# Mutating a minibinder against a glutaredoxin family protein

A tryptophan, with its broad, flat indole ring, is the most distinctive residue of this site on a glutaredoxin family protein from Bacillota. Beside it runs a helix that mixes hydrophobic and acidic side chains. All structures and binding effects described here were predicted by a model, and none is an experimental finding.

Target sequence: MVMIHFYTKKACLLCDEAKLMLEFFQDEYDFNVRECDIYTNDLWLEKYQLLIPCVKVNNAILDASQLNWETLRNFLDQYVGNKR

Starting minibinder, 72 residues: MNIPMSESVQRTFDRASESSQKRFVEIYEEIEREAGGDSELFRELMFEALKEILKEKKPELFQVLFMYFQEL

Here is the predicted structure of the unmutated complex.
Amino acid sequence: MVMIHFYTKKACLLCDEAKLMLEFFQDEYDFNVRECDIYTNDLWLEKYQLLIPCVKVNNAILDASQLNWETLRNFLDQYVGNKR
Amino acid sequence: MNIPMSESVQRTFDRASESSQKRFVEIYEEIEREAGGDSELFRELMFEALKEILKEKKPELFQVLFMYFQEL
Repeated sequence: MVMIHFYTKKACLLCDEAKLMLEFFQDEYDFNVRECDIYTNDLWLEKYQLLIPCVKVNNAILDASQLNWETLRNFLDQYVGNKR
Repeated sequence: MNIPMSESVQRTFDRASESSQKRFVEIYEEIEREAGGDSELFRELMFEALKEILKEKKPELFQVLFMYFQEL
């Protein structure tokens, strides 16, 4: 089962929207989500503060400027595949 | 009814079942009325509706509504 790292922060409307979209796709795709609050980790803050909300699988990243319904579906198709 | 939609949202709406189309319009009209021209309230109510639709396991309606919501 694939783990998606979801880099996020509190009080972030776009992050809340992305989370809801991820929850929808969990019914369609077989993955787990690790929520990574960037303000709890200095390395995450340094690396991701301009990219949130973003999703990462291994070295592949889909950042806030690219993250929408179609791009997330394509990302999941490529790195997770379909649920049965 | 003339709900402003992009071509991609319109296409998704057009491919949805009649019941999903009707429900989308009902949700839109109810929220537009409740928001009374307040765009921030409209957006908040739409997000709450999306959470409820997700719980109801209505994926077709959710997709149309969410895609519309993202373009607000």

Each mutant was made from the best design so far, called the parent, and compared with it.

## Binder helices 3 and 4 and their surroundings

The first mutant was R43->Y + F62->D + F66->L + Q70->M. In the parent, R43 on helix 3 formed a salt bridge with target E17. On helix 4, F62 lay against target L20, F24 and W69, F66 met target M21 and W69, and Q70 hydrogen-bonded to the backbone of that tryptophan. The mutant showed greatly reduced predicted binding. It could not be placed reliably on the target, so its contacts were unknown. A carboxylate among hydrophobic side chains at position 62 was a plausible cause, though no mutation was isolated.

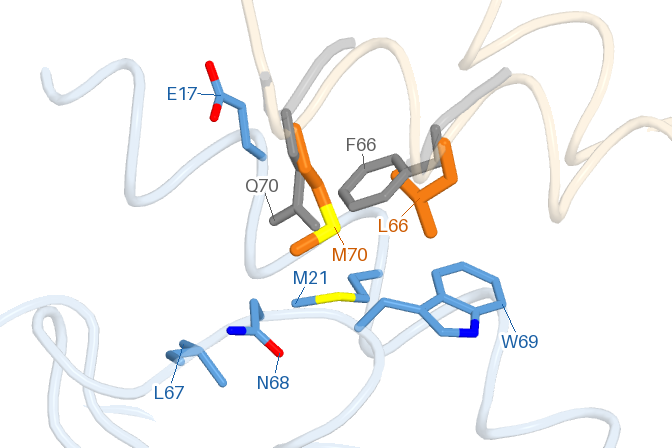
F66->L and Q70->M laid onto the parent's pose, with old side chains in gray, new ones in orange, and target residues including M21, N68 and W69 in blue. Each close-up shows one of several predicted models, with close polar atoms joined by dashes; the text follows the consensus of the predictions, so the two can differ.

In F47->L + L50->K + F66->W + F69->M, the replaced F47 had rested on target D16, E17 and L20, while L50 had only grazed target L20. F66 had touched target M21 and W69, and F69 target E17. Relative to the parent, these mutations made the modelled interaction much weaker. No dependable binding geometry emerged. Resizing the aromatic side chains may have spoiled the fit, or the lysine may have brought charge into a nonpolar region.

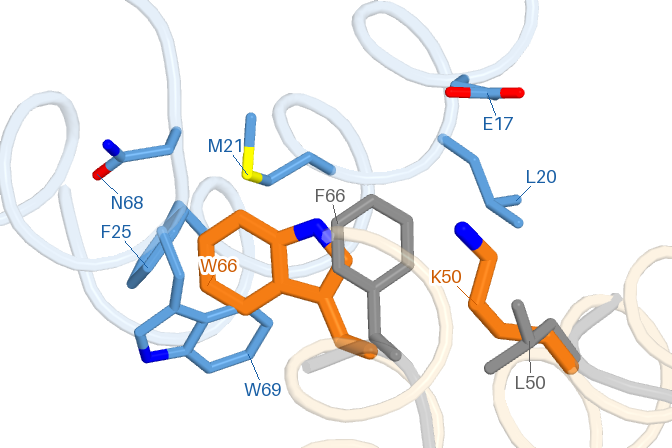
F66->W and L50->K overlaid on the parent's pose, near target L20, M21 and W69.

S8->K changed a helix 1 serine that had no lasting contact with the target. When it was introduced into the parent, predicted binding was essentially unchanged, and the mutation was set aside. The lysine did reach target E70 and form a salt bridge. Such pairs often gain little, because both charges give up favorable contact with water.

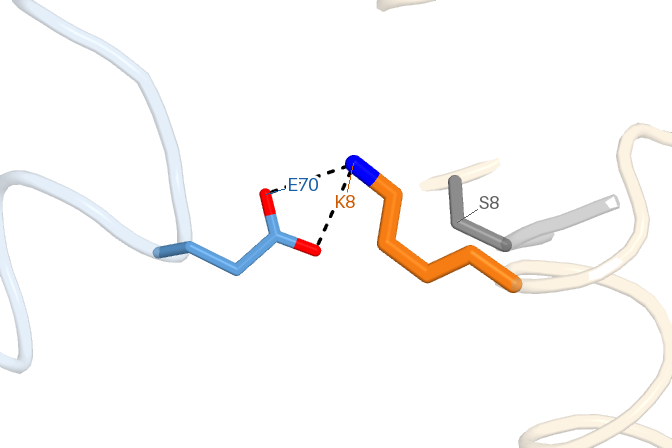
S8->K with target E70.

F47->N + K57->N + P59->W altered the ring lying on target D16, E17 and L20, a loop lysine paired with target D27, and a proline touching target F24. The model rated this binder as likely much looser than the parent. Its position on the target was unresolved. Loss of the ring, loss of the charge pair, or a bulky replacement for proline near the start of helix 4 could each have contributed.

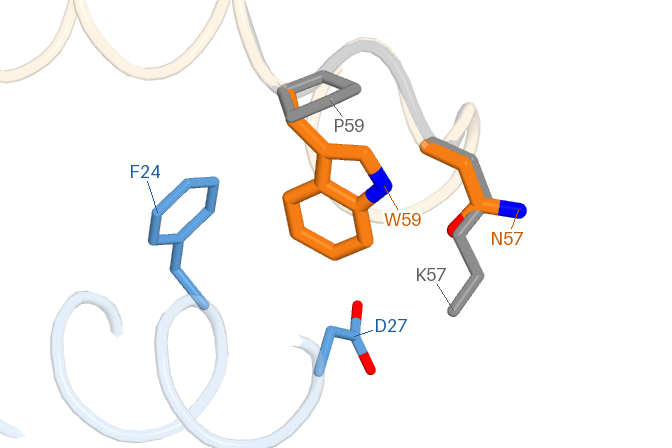
P59->W and K57->N on the parent's pose, with target F24 and D27.

I3->L + E32->L + M67->E + F69->Y combined two positions lacking steady target contacts with M67, which touched target W69, and F69, which touched target E17. This mutant showed reduced binding in the prediction. No trustworthy pose was available to explain it, but glutamate would probably be a poorer neighbor for an indole than methionine, especially on an already acidic surface.

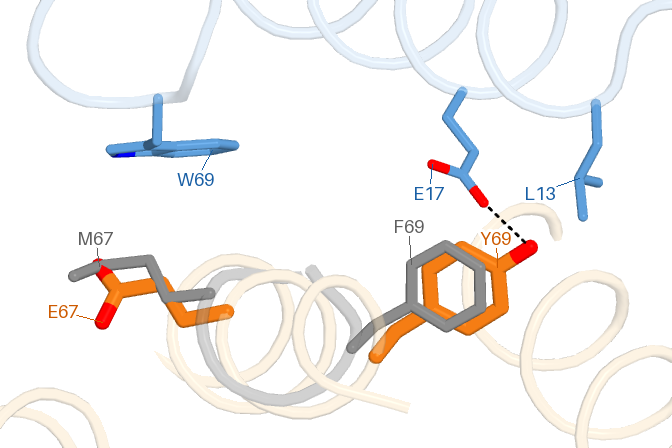
F69->Y and M67->E with target L13, E17 and W69.

F62->H changed only the ring nestled among target L20, F24 and W69. Relative to the parent, it made the computed interaction far weaker. The complex was no longer well defined. Histidine is aromatic but smaller and more polar than phenylalanine, which suggested that this patch needed hydrophobic surface as well as a flat shape.

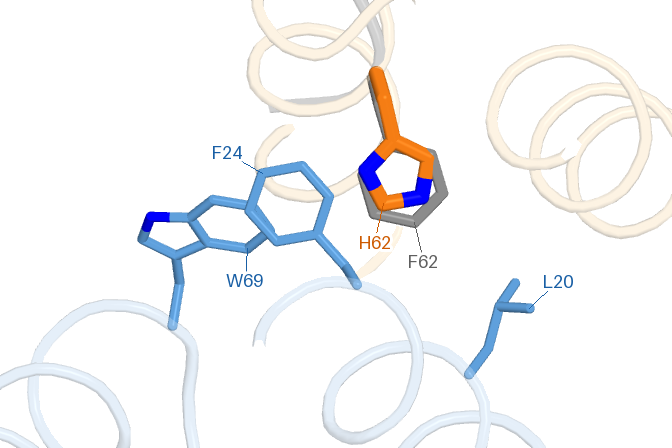
F62->H superimposed on the parent's pose, among target L20, F24 and W69.

R43->E + K51->Y + Q63->V replaced the salt-bridge partner of target E17, a lysine lying on target L20, and a glutamine against target W69. When these mutations were introduced, predicted binding was greatly weakened. The binder found no reliable placement. Repulsion between the new glutamate and target E17 was one possibility, and valine's low helix propensity was another.

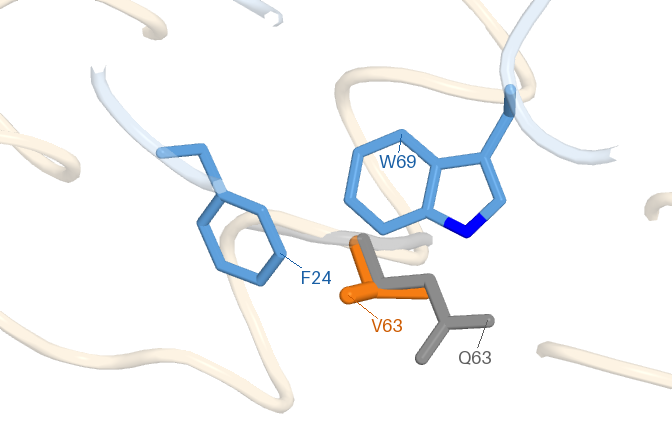
Q63->V laid onto the parent's pose, beside target F24 and W69.

## The binder's N-terminus and the face along the target helix

P4->K changed a proline in the N-terminal loop that made no steady target contact. The prediction was a binder likely tighter than the parent, and this mutant became the new parent. K4 made no steady contact either, so the interface did not explain the gain. Long-range attraction to the acidic site was conceivable.

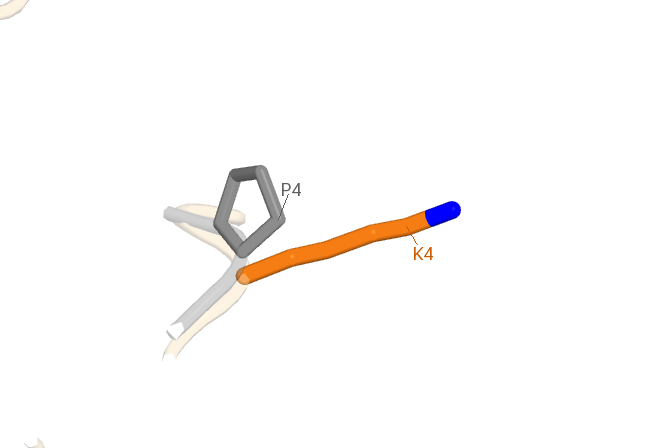
P4->K, with no target residue near enough to draw.

F47->D put an acid in place of the ring covering target D16, E17 and L20. The mutant showed sharply reduced predicted binding. Although no reliable pose was obtained, the chemistry suggested a double cost: target L20 would lose a hydrophobic partner, and target D16 and E17 would face a like charge.

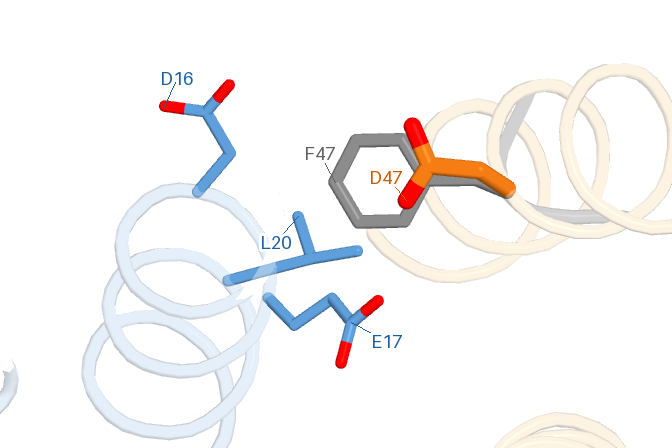
F47->D on the parent's pose, facing target D16, E17 and L20.

Next came S8->K + L54->F + Y68->F + F69->R. Binder S8 and Y68 had no persistent target contacts, L54 touched target L20 and F24, and F69 leaned on target E17. Relative to the parent, the combination made the predicted interaction stronger, and all four mutations were carried forward.

F54 kept the leucine's partners and also reached target E23. R69 lay along target E17 and formed a salt bridge with it, K8 paired with target E70, and F68 stayed out of contact. Elsewhere, binder F47 picked up target L13, while binder K57 lost its bridge to target D27. Wider coverage and complementary charge may both have helped, but the credit could not be divided, and S8->K alone had earlier made little difference.

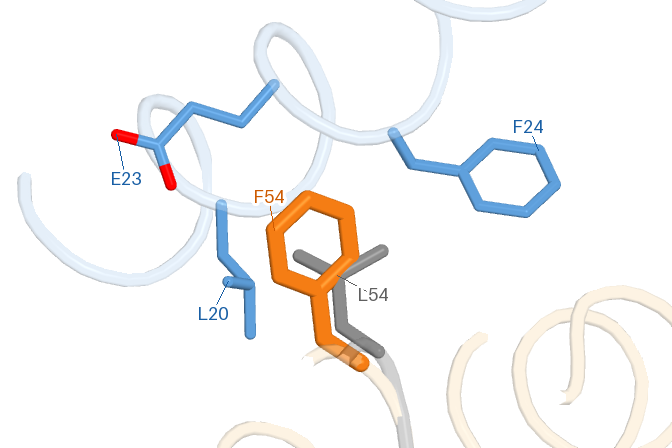
L54->F against target L20, E23 and F24.

## The end of helix 4 and the interface margins

M67->L + R69->S + Q70->M altered the end of helix 4. M67 had touched target W69, R69 had paired with target E17, and Q70 had met target N68 while hydrogen-bonding to the backbone of target W69. When the set was introduced, modelled binding was severely weakened. The resulting pose was too uncertain to read. Methionine cannot replace the hydrogen bonding of an amide, and serine has little reach, so several contacts may have been lost together.

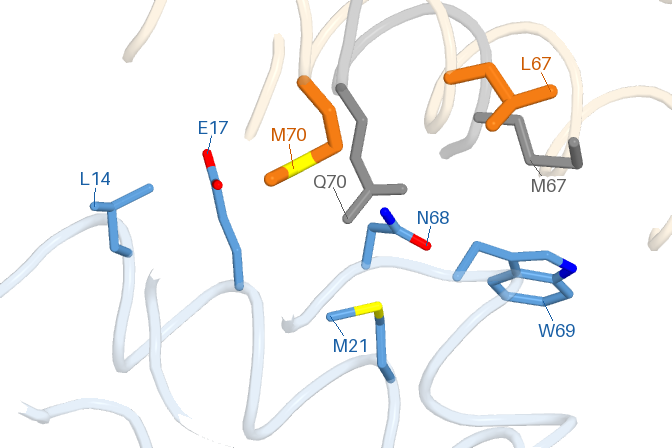
Q70->M and M67->L, with target residues including M21, N68 and W69.

L41->A shortened a helix 3 residue with no steady target contact. The model put this binder roughly on par with the parent, which was retained. The alanine also stayed clear of the target, consistent with a position that contributed little directly.

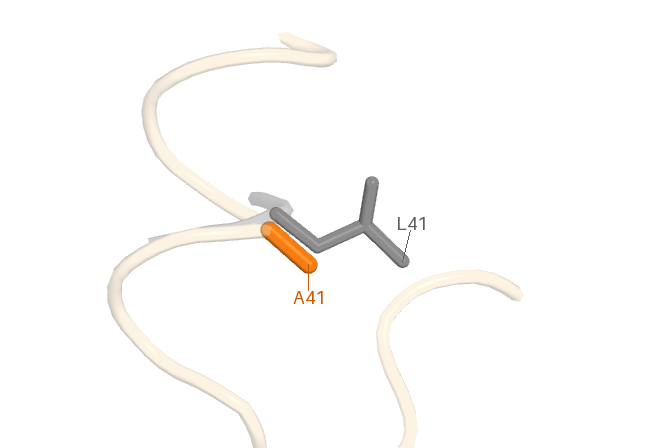
L41->A, with no target residue within drawing distance.

The same mutation returned in R23->E + L41->A + L50->I. Binder R23, on helix 2, and L41 had no stable target contacts, and L50 only brushed target L20. This mutant showed improved predicted binding and became the parent. Binder E23 and A41 remained out of contact, and I50 still just skimmed target L20, leaving the gain unexplained. Since L41->A alone had been neutral, the other mutations or the combination presumably mattered.

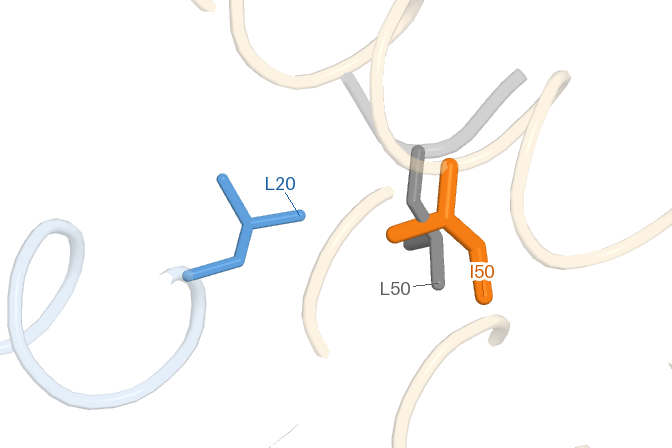
L50->I beside target L20.

## Around target E17 and L20

R69->H replaced the arginine that lay against target E17 and formed a salt bridge with it. Relative to the parent, it made the computed interaction neither clearly stronger nor weaker, and it was not kept. H69 still touched target E17, without the bridge. This suggested that the charge pair added little net benefit.

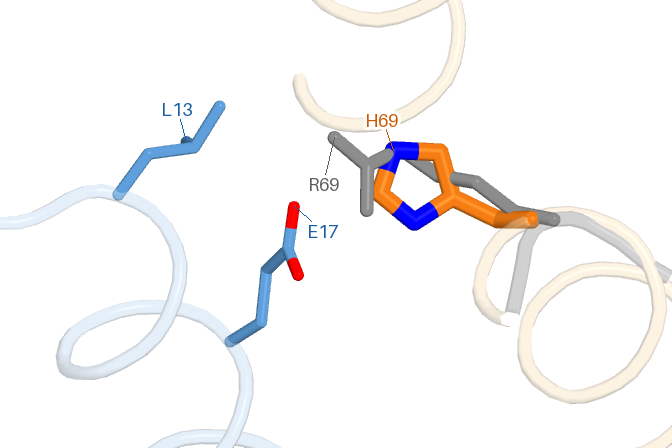
R69->H with target L13 and E17.

F47->V substituted a small, branched side chain for the ring spanning target L13, D16, E17 and L20. When it was introduced into the parent, predicted binding fell steeply. V47 reached only target L13 and E17, and binder F54 also lost contact with target L20. Hydrophobicity alone was apparently insufficient without the size and shape of phenylalanine.

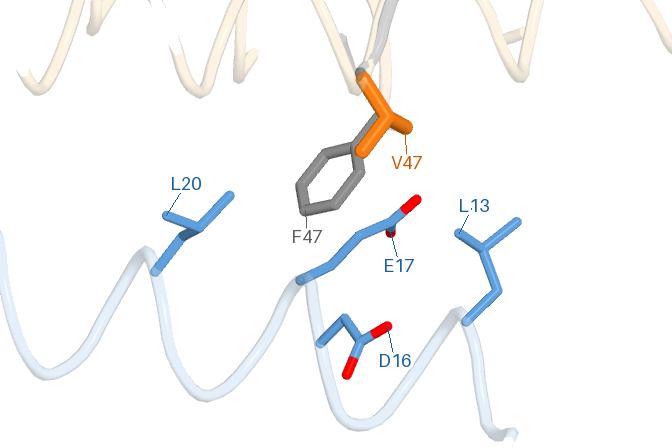
F47->V with target L13, D16, E17 and L20.

E44->M + F47->L + F54->W + F62->W changed a glutamate without steady target contacts and three phenylalanines. F47 had covered target L13, D16, E17 and L20; F54, target L20, E23 and F24; and F62, target L20, F24 and W69. The binder was predicted to be far looser than the parent. It had no well-determined pose. All the replacements were hydrophobic, so a poor steric fit around target L20 seemed plausible, though no single mutation could be blamed.

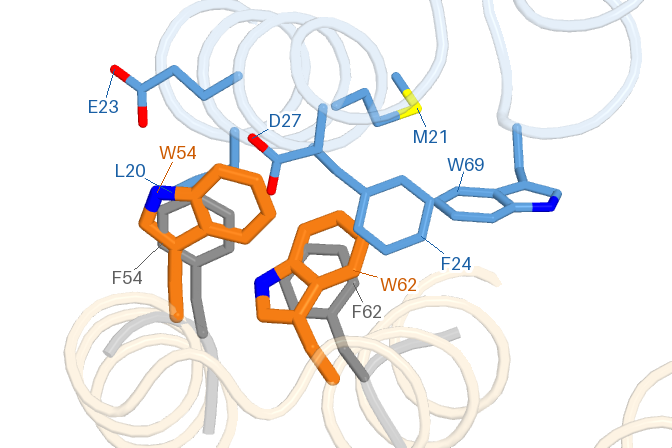
F54->W and F62->W overlaid on the parent's pose, near target L20, E23, F24 and W69.

R69->L exchanged the arginine paired with target E17 for a nonpolar residue. The mutant showed improved binding in the model and became the parent. L69 stayed against target E17, and binder R43 regained the salt bridge to that glutamate seen in the starting design. Leucine, a good helix former, may have suited the glutamate's methylene groups while leaving its charge to R43. The more polar histidine had also given up the bridge at position 69, but without that compensation.

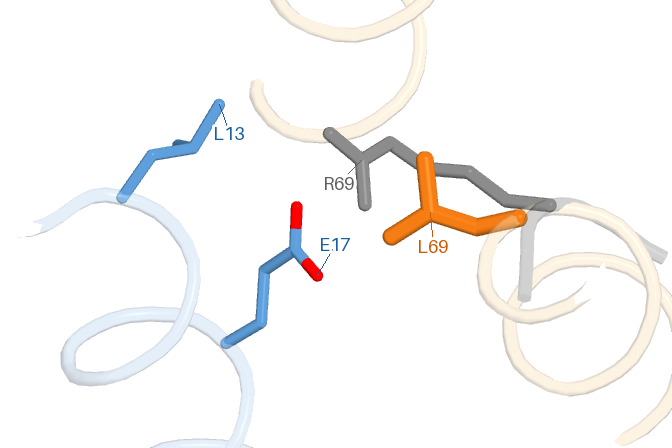
R69->L beside target L13 and E17.

F47->H placed an imidazole where the phenyl ring lay across target L13, D16, E17 and L20. Relative to the parent, it made the predicted interaction much weaker. H47 retained only target L13 and E17, while binder F62 lost target L20 and binder L69 lost target E17. As with valine, the disruption spread to other residues, suggesting that a large nonpolar ring here helped seat the whole binder.

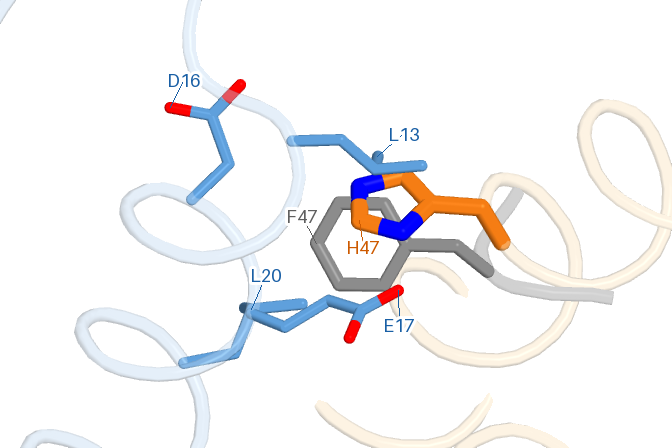
F47->H with target L13, D16, E17 and L20.

## The whole interface

The best design was the parent produced by R69->L, and it was predicted to bind far better than the starting design. Relative to the start, it carried P4->K + S8->K + R23->E + L41->A + L50->I + L54->F + Y68->F + F69->L, and its interface was modelled with confidence.

Final sequence: MNIKMSEKVQRTFDRASESSQKEFVEIYEEIEREAGGDSEAFRELMFEAIKEIFKEKKPELFQVLFMFLQEL

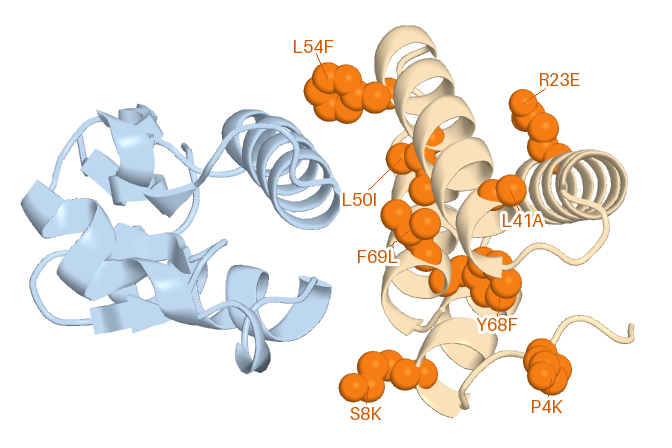
The final complex, with the target in pale blue, the binder in pale orange, and side chains that differ from the start as orange spheres.

The predictions favored phenylalanines at binder positions 47, 54 and 62, gathered around target L20 and extending to target L13, F24 and W69. The evidence was firmest for F47 and F62, where every single substitution tried was very costly, whereas F54 arrived as part of a group. Binder P59 lay on target F24, and binder Q63, F66, M67 and Q70 surrounded target W69, with Q70 supplying a hydrogen bond to its backbone. These residues were changed only in combinations, all unfavorable, so keeping them was supported less directly.

At target E17, the predictions favored leucine at binder position 69 for packing, with R43 providing the opposite charge. The salt bridge from binder K8 to target E70 did little alone, while some gains came with no new contact at all. The clearest changes to avoid, according to the model, were smaller, polar or acidic side chains at position 47 and a polar one at position 62. Resizing several of the central rings at once was also disfavored, even when every replacement was hydrophobic.